A tyrosine, the only aromatic residue in the site, sits on a helix among small, polar and charged neighbours. It belongs to our target, a helix-turn-helix domain-containing protein from Rhodobacterales.

Target sequence: MTRTIRSDGLLALGRAIAEIRNSRGMSQRQFADSLGCSYTFLAKIELGVRRLDVVEFVALARAMDVEAAELLAKIQEATPLTQKILPGKHDAKP

Starting binder, a 65-residue minibinder: SNGLSKKDQDELDRKFERINVEGRRRRDALGKSGTDEEWEALVRDFERAFSEFEADVERRERAAQ

The predicted pose of the binder on its target:
């Protein structure tokens, strides 16, 4: 199991995505269908338990038809100044 | 697309929504004051719940073949 470190930025992203989906009156299944992704993938992101790489992030923002910079700002505002670039790298175990 | 009956689809949709509602409730209850251990347990529990849900979907899809 991949070690999961709590990320305020990812939690904020998940909340922002859920707010957009709710504002459009869609279930997670409907929204995931419109985005072209699985609804368990979307659910994990909305819950804040799945990390995104930057390419996934850009693709997600584009599929949602929202400005990536505006969505990124939500992540930036929530990410603490102490956030490590490589969280848990030196603690990794086989 | 997946070959599931309406009954199966409705049952899976309700199960899926229940997982999500519980996940959001527990996440919000932890808030910013939750420990790393509590957060890890939340993640582990809901990764398992979604994996079990996916297995249920696959099982029902196979039975519908």
């Amino acid at each position: 199991m991949t070690r999961t470190i709590r990320s305020d930025g990812l939690l904020a992203l998940g909340r922002a995505i859920a707010e957009i989906r709710n504002s459009r009156g869609m279930s997670q299944r409907q929204f995931a269908d419109s985005l072209g992704c699985s609804y368990t993938f979307l659910a994990k992101i909305e819950l804040g338990v799945r990390r995104l790489d930057v390419v996934e992030f850009v693709a997600l923002a584009r599929a949602m038809d929202v400005e990536a910079a505006e969505l990124l700002a939500k992540i930036q505002e929530a990410t603490p100044l102490t956030q490590k670039i490589l969280p848990g790298k030196h603690d990794a175990k086989p | 697309s997946n070959g599931l009956s309406k009954k199966d689809q409705d049952e899976l949709d309700r199960k899926f929504e229940r997982i999500n509602v519980e996940g959001r409730r527990r996440r919000d209850a932890l808030g910013k004051s939750g420990t790393d251990e509590e957060w890890e347990a939340l993640v582990r529990d809901f990764e398992r719940a979604f994996s079990e849900f996916e297995a249920d979907v696959e099982r029902r899809e196979r039975a519908a073949q």

Every structure and binding outcome here is computed, not measured.

That tyrosine is the target's Tyr39, and the site also includes its Thr40, Ala43, Lys44, Leu47 and Val49. The binder meets this surface with two helices joined by a loop. Each mutant changes one binder residue in the running best, which is initially the starting design.

## Mutant 1: W39M

Problem: Is W39M a predicted upgrade over the running best for binding?

Solution: No, it is predicted to be a large downgrade. The binder's Trp39, on helix 2, rests against the target's Arg6 and Leu11. With methionine, no reliable binding arrangement emerges. A flexible chain may be a poor substitute for a flat ring here.

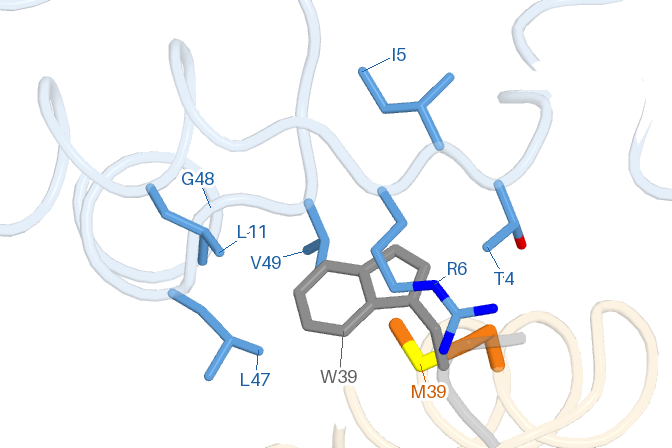
W39M near the target's Arg6 and Leu11, with the old side chain gray, the new one orange and target residues blue. Dashes in these pictures mark polar contacts in a single prediction; only those that persist from model to model count as bonds in the text.

## Mutant 2: F50R

Problem: How does F50R compare with the running best in predicted affinity?

Solution: It falls far short. The binder's Phe50, on helix 2, covers the target's Thr40, Ala43 and Lys44, whereas the arginine mutant cannot be placed with confidence. Arginine probably suffers from bringing positive charge to a partly nonpolar patch beside a lysine.

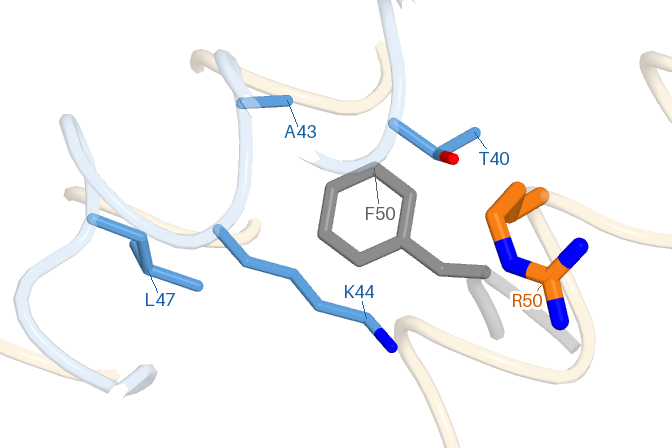
F50R beside the target's Thr40, Ala43, Lys44 and Leu47.

## Mutant 3: R27L

Problem: If we make R27L, do we lose predicted affinity?

Solution: Yes, it falls. The binder's Arg27, on helix 1, touches the target's Leu11 and Leu47 and hydrogen-bonds to the backbone of its Glu46. Leucine keeps Leu47 and picks up Val49, but loses Leu11 and the hydrogen bond. Elsewhere, the binder's Glu47 pairs with target Lys44, and its Phe50 meets target Leu47. These gains apparently cannot replace arginine's reach and polar tip.

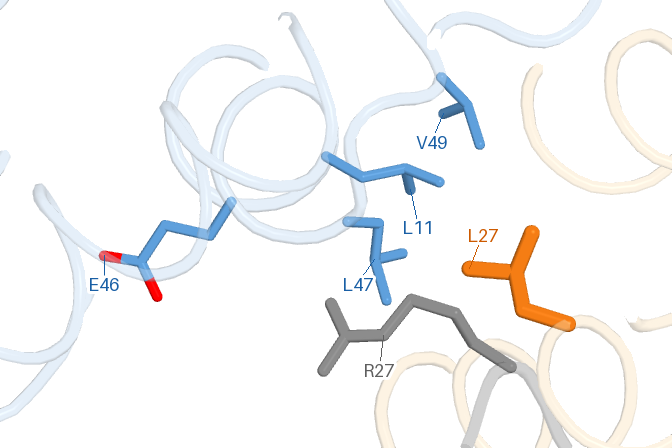
R27L among the target's Leu11, Glu46, Leu47 and Val49.

## Mutant 4: W39H

Problem: Might W39H be expected to bind more poorly?

Solution: No, it should bind better. Histidine keeps tryptophan's contact with the target's Arg6 but gives up Leu11, while the binder's Arg27 comes near the like-charged target Arg15. These contacts do not explain the gain, though methionine's result suggests that keeping a flat ring helps. W39H is carried forward.

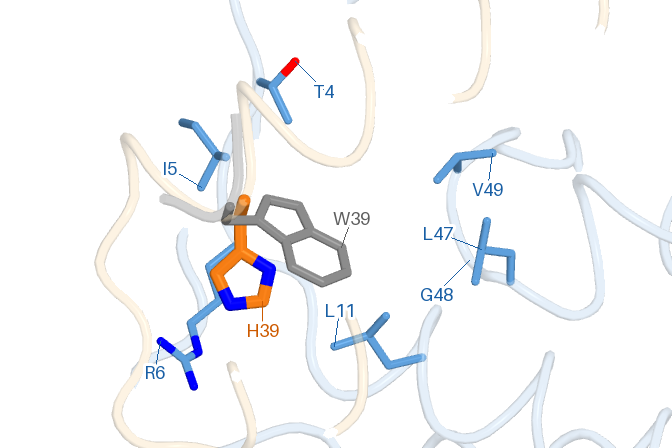
W39H near the target's Arg6, Leu11 and Leu47.

## Mutant 5: E54M

Problem: What does E54M do to predicted binding?

Solution: It becomes much weaker. In the running best, Glu54 on helix 2 touches and hydrogen-bonds to the target's Thr40 and forms a salt bridge with its Lys44. The methionine mutant yields no trustworthy complex, plausibly because an uncharged thioether cannot do a carboxylate's polar work.

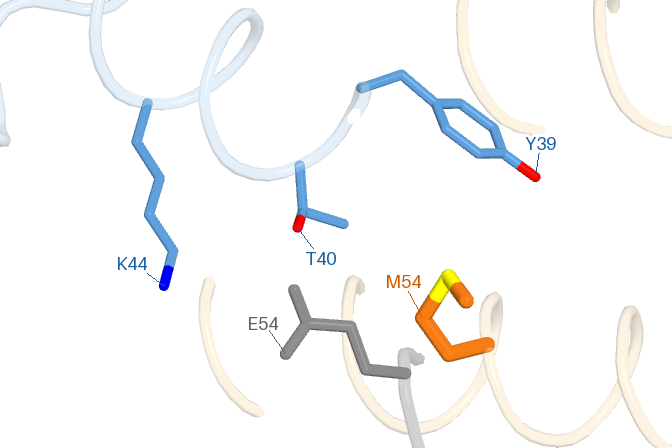
E54M beside the target's Tyr39, Thr40 and Lys44.

## Mutant 6: F16Y

Problem: Does F16Y make the binder stick better, according to the prediction?

Solution: No, predicted binding is far worse. The binder's Phe16, on helix 1, nestles among the target's Gln28, Tyr39, Thr40 and Ala43. Tyrosine adds only a hydroxyl, yet the docking becomes uncertain. The pocket may lack room for that group or a partner for it.

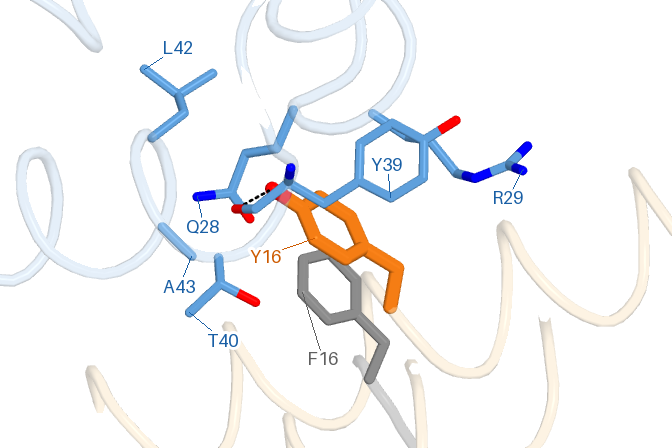
F16Y among the target's Gln28, Tyr39, Thr40 and Ala43.

## Mutant 7: G34A

Problem: Is G34A an upgrade in modelled binding?

Solution: No, the prediction is a sideways move. The binder's Gly34, in the loop, hydrogen-bonds through its backbone to the target's Arg6, and alanine does the same. A backbone contact presumably cares little about an added methyl. The running best keeps glycine.

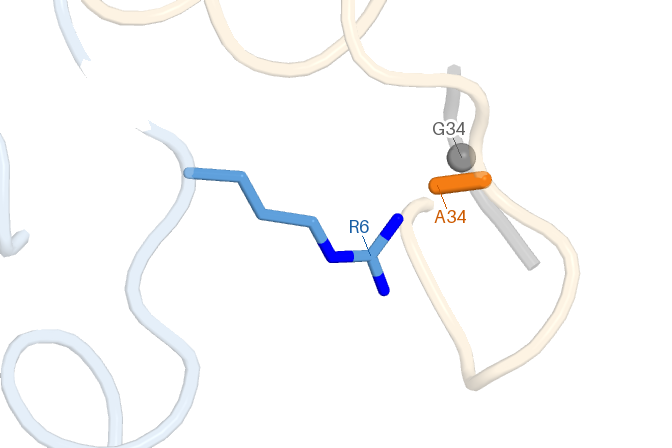
G34A next to the target's Arg6.

## Mutant 8: E54F

Problem: Where does E54F stand against the running best in computed affinity?

Solution: It falls well short. Phenylalanine can reproduce neither the hydrogen bond from binder Glu54 to the target's Thr40 nor the salt bridge to its Lys44, and no dependable complex results. As with methionine, nonpolar surface seems a poor trade for those interactions.

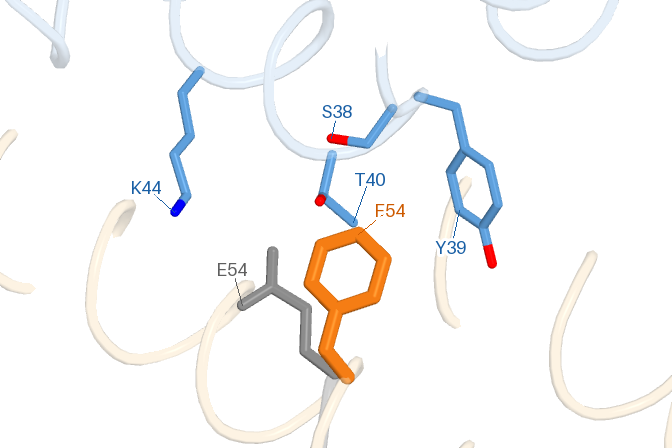
E54F, laid onto the earlier design's pose, near the target's Tyr39, Thr40 and Lys44.

## Mutant 9: E54Y

Problem: Do we lose predicted affinity with E54Y?

Solution: Yes, it falls steeply, and the binder's placement is again unresolved. Tyrosine's hydroxyl could in principle hydrogen-bond to the target's Thr40, but it rides on a bulky ring and offers no charge to its Lys44. All three substitutions point toward a need for glutamate's charge and shape.

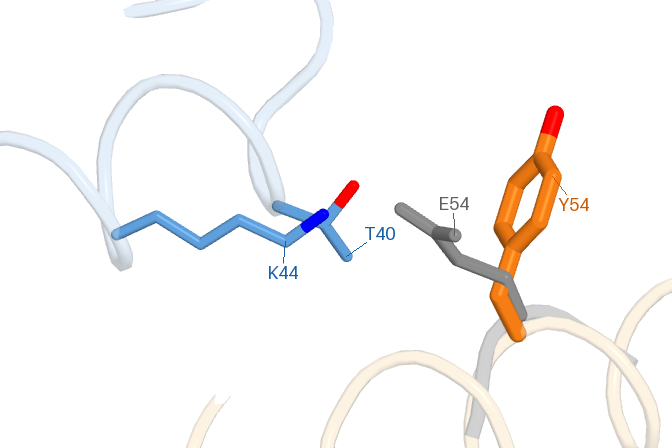
E54Y, laid onto the earlier design's pose, beside the target's Thr40 and Lys44.

## Mutant 10: L42V

Problem: Should we expect L42V to bind more poorly?

Solution: Yes, poorer binding is expected. The binder's Leu42, on helix 2, leans against the target's Val49, whereas valine makes no consistent contact with the target. One carbon shorter, it probably cannot span the gap.

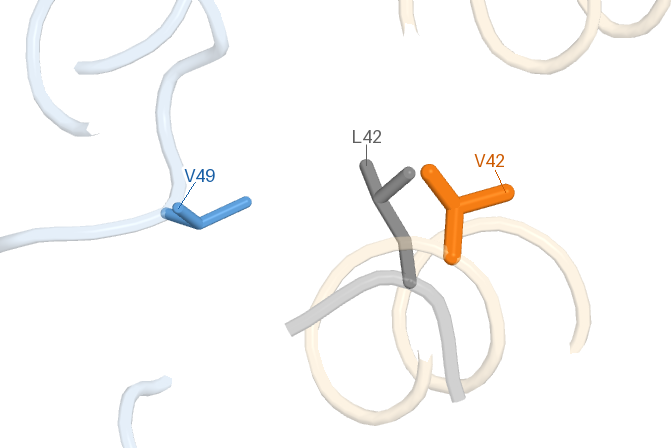
L42V opposite the target's Val49.

## Mutant 11: F16D

Problem: What consequence does F16D have for modelled binding?

Solution: Predicted binding weakens greatly. Aspartate removes the ring that lies against the target's Gln28, Tyr39, Thr40 and Ala43, and the model settles on no convincing arrangement. Taken with the tyrosine mutant, this suggests a pocket suited to a nonpolar ring of phenylalanine's size.

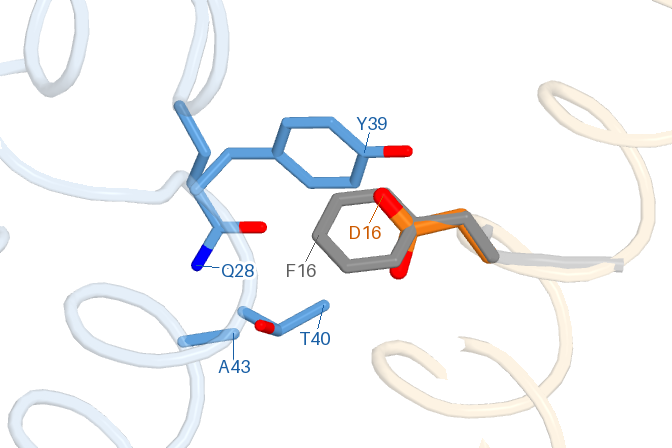
F16D, laid onto the earlier design's pose, among the target's Gln28, Tyr39, Thr40 and Ala43.

## Mutant 12: F53M

Problem: Is F53M predicted to tighten the binder's hold?

Solution: No, predicted binding is much worse. The binder's Phe53, on helix 2, lies against the target's Tyr39 and Thr40, while the methionine mutant has no well-defined position on the target. Both residues are hydrophobic, so the ring's rigid face may be what counts.

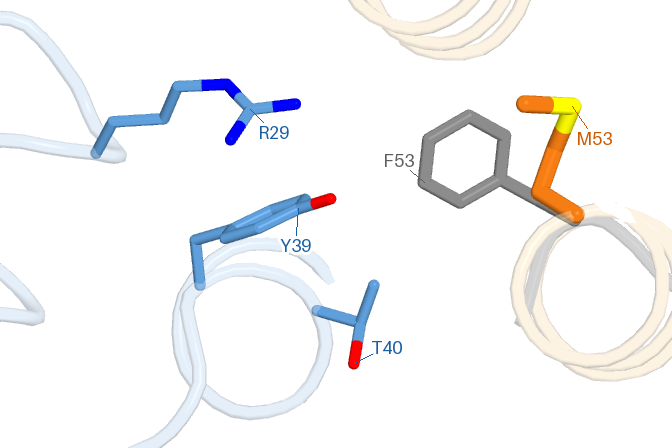
F53M, laid onto the earlier design's pose, near the target's Arg29, Tyr39 and Thr40.

## Mutant 13: E47D

Problem: Is E47D a predicted upgrade for binding?

Solution: No, predicted binding stays about level. The binder's Glu47, on helix 2, only grazes the target's Val49, while aspartate forms a salt bridge with its Lys44. The new pair brings no clear benefit, perhaps because water competes well for such charges. Glutamate stays.

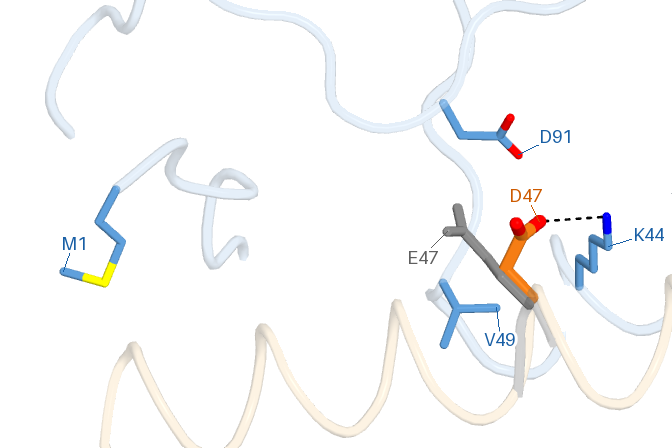
E47D near the target's Lys44 and Val49.

## Mutant 14: R27E

Problem: How does the predicted affinity of R27E compare with that of the running best?

Solution: It falls far below. The binder's Arg27 now touches the target's Leu11, Arg15 and Leu47 and hydrogen-bonds to its Glu46 backbone. Reversing the charge might seem to suit Arg15, yet no credible complex appears. Like leucine, glutamate is shorter and lacks a hydrogen-bond donor, which may outweigh any relief from repulsion.

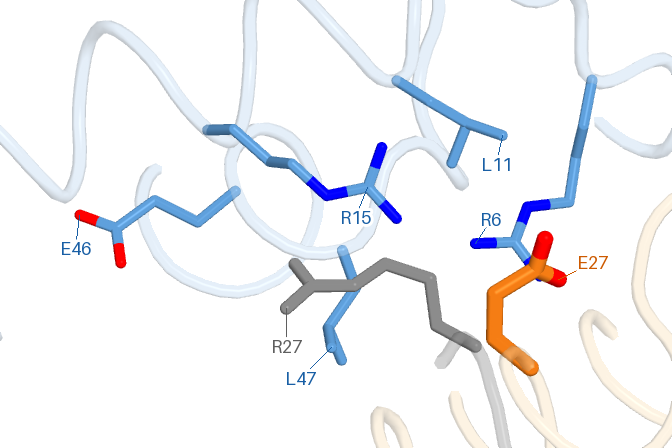
R27E among the target's Leu11, Arg15, Glu46 and Leu47.

## Mutant 15: F46T

Problem: If we make F46T, does computed affinity drop?

Solution: No, we gain predicted affinity. The binder's Phe46, on helix 2, touches the target's Leu47, whereas threonine touches its Val49. The binder's Arg24 and Phe50 now reach target Leu47, and Phe50 also gains target Thr40. Removing the bulky ring may let its neighbours settle closer. F46T joins W39H in the running best.

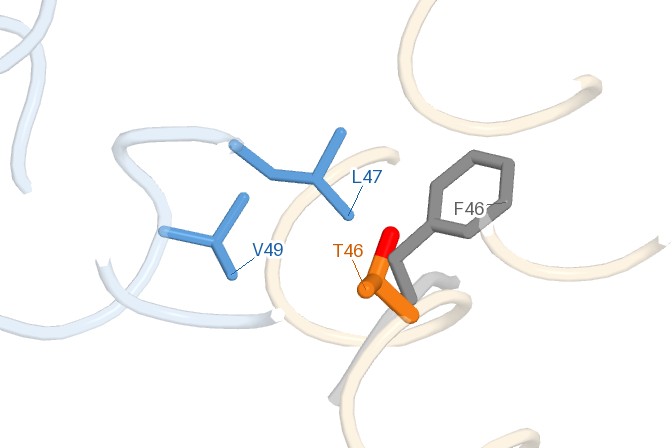
F46T beside the target's Leu47 and Val49.

## Mutant 16: L42Y

Problem: Might L42Y be expected to bind more poorly?

Solution: No, it should bind better. The binder's Leu42 by now only brushes the target's Val49. Tyrosine rests against Val49 and hydrogen-bonds to the backbone of target Leu47. Elsewhere, the binder's Glu47 gains target Val49, and its Glu54 recovers the salt bridge to target Lys44.

There are losses too: binder Arg24 leaves target Leu47, Phe50 leaves target Thr40, and Arg27 gives up its hydrogen bond to the target's Glu46 backbone. Still, reach appears to help at this position, which also fits the valine result. L42Y is carried forward.

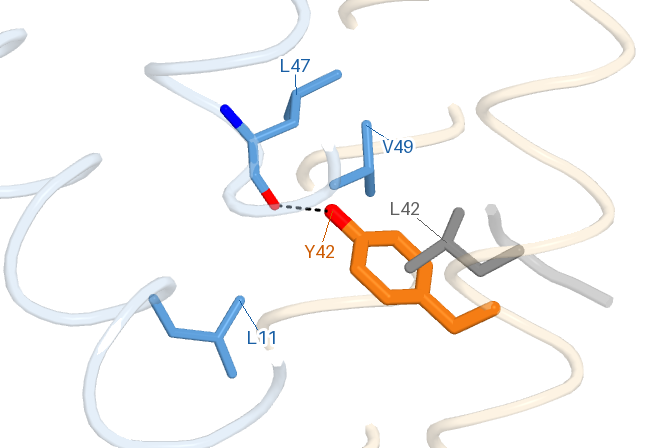
L42Y near the target's Leu11, Leu47 and Val49.

## What this target wants

The overall best combines W39H, F46T and L42Y. It is predicted to bind far better than the starting design, with a confidently modelled interface.

Final sequence: SNGLSKKDQDELDRKFERINVEGRRRRDALGKSGTDEEHEAYVRDTERAFSEFEADVERRERAAQ

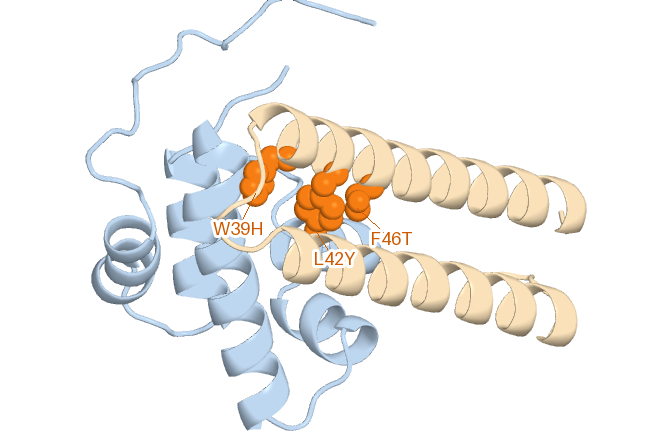
The whole final complex, with the target pale blue, the binder pale orange and side chains that differ from the start as orange spheres.

The predictions favor phenylalanine at binder positions 16, 50 and 53, covering the target's surface from Tyr39 to Leu47. They favor glutamate at 54, facing target Thr40 and Lys44, and arginine at 27, against target Leu11 and Arg15, even though its backbone hydrogen bond is absent at the end. The binder's Asp13, Asn20 and Asp28 make polar contacts with target Arg29, Gln28 and Arg15 respectively, but are untested.

Around the target's Val49, the predictions favor a long, hydrogen-bonding tyrosine at binder position 42 and a small threonine at 46. Histidine is preferred at 39, although it makes no steady contact in the final model. The conservative swaps at binder positions 34 and 47 matter little.

They disfavor polar groups at binder position 16, positive charge at 50, methionine at 39 or 53, uncharged replacements at 54, and shorter side chains at 27 or 42.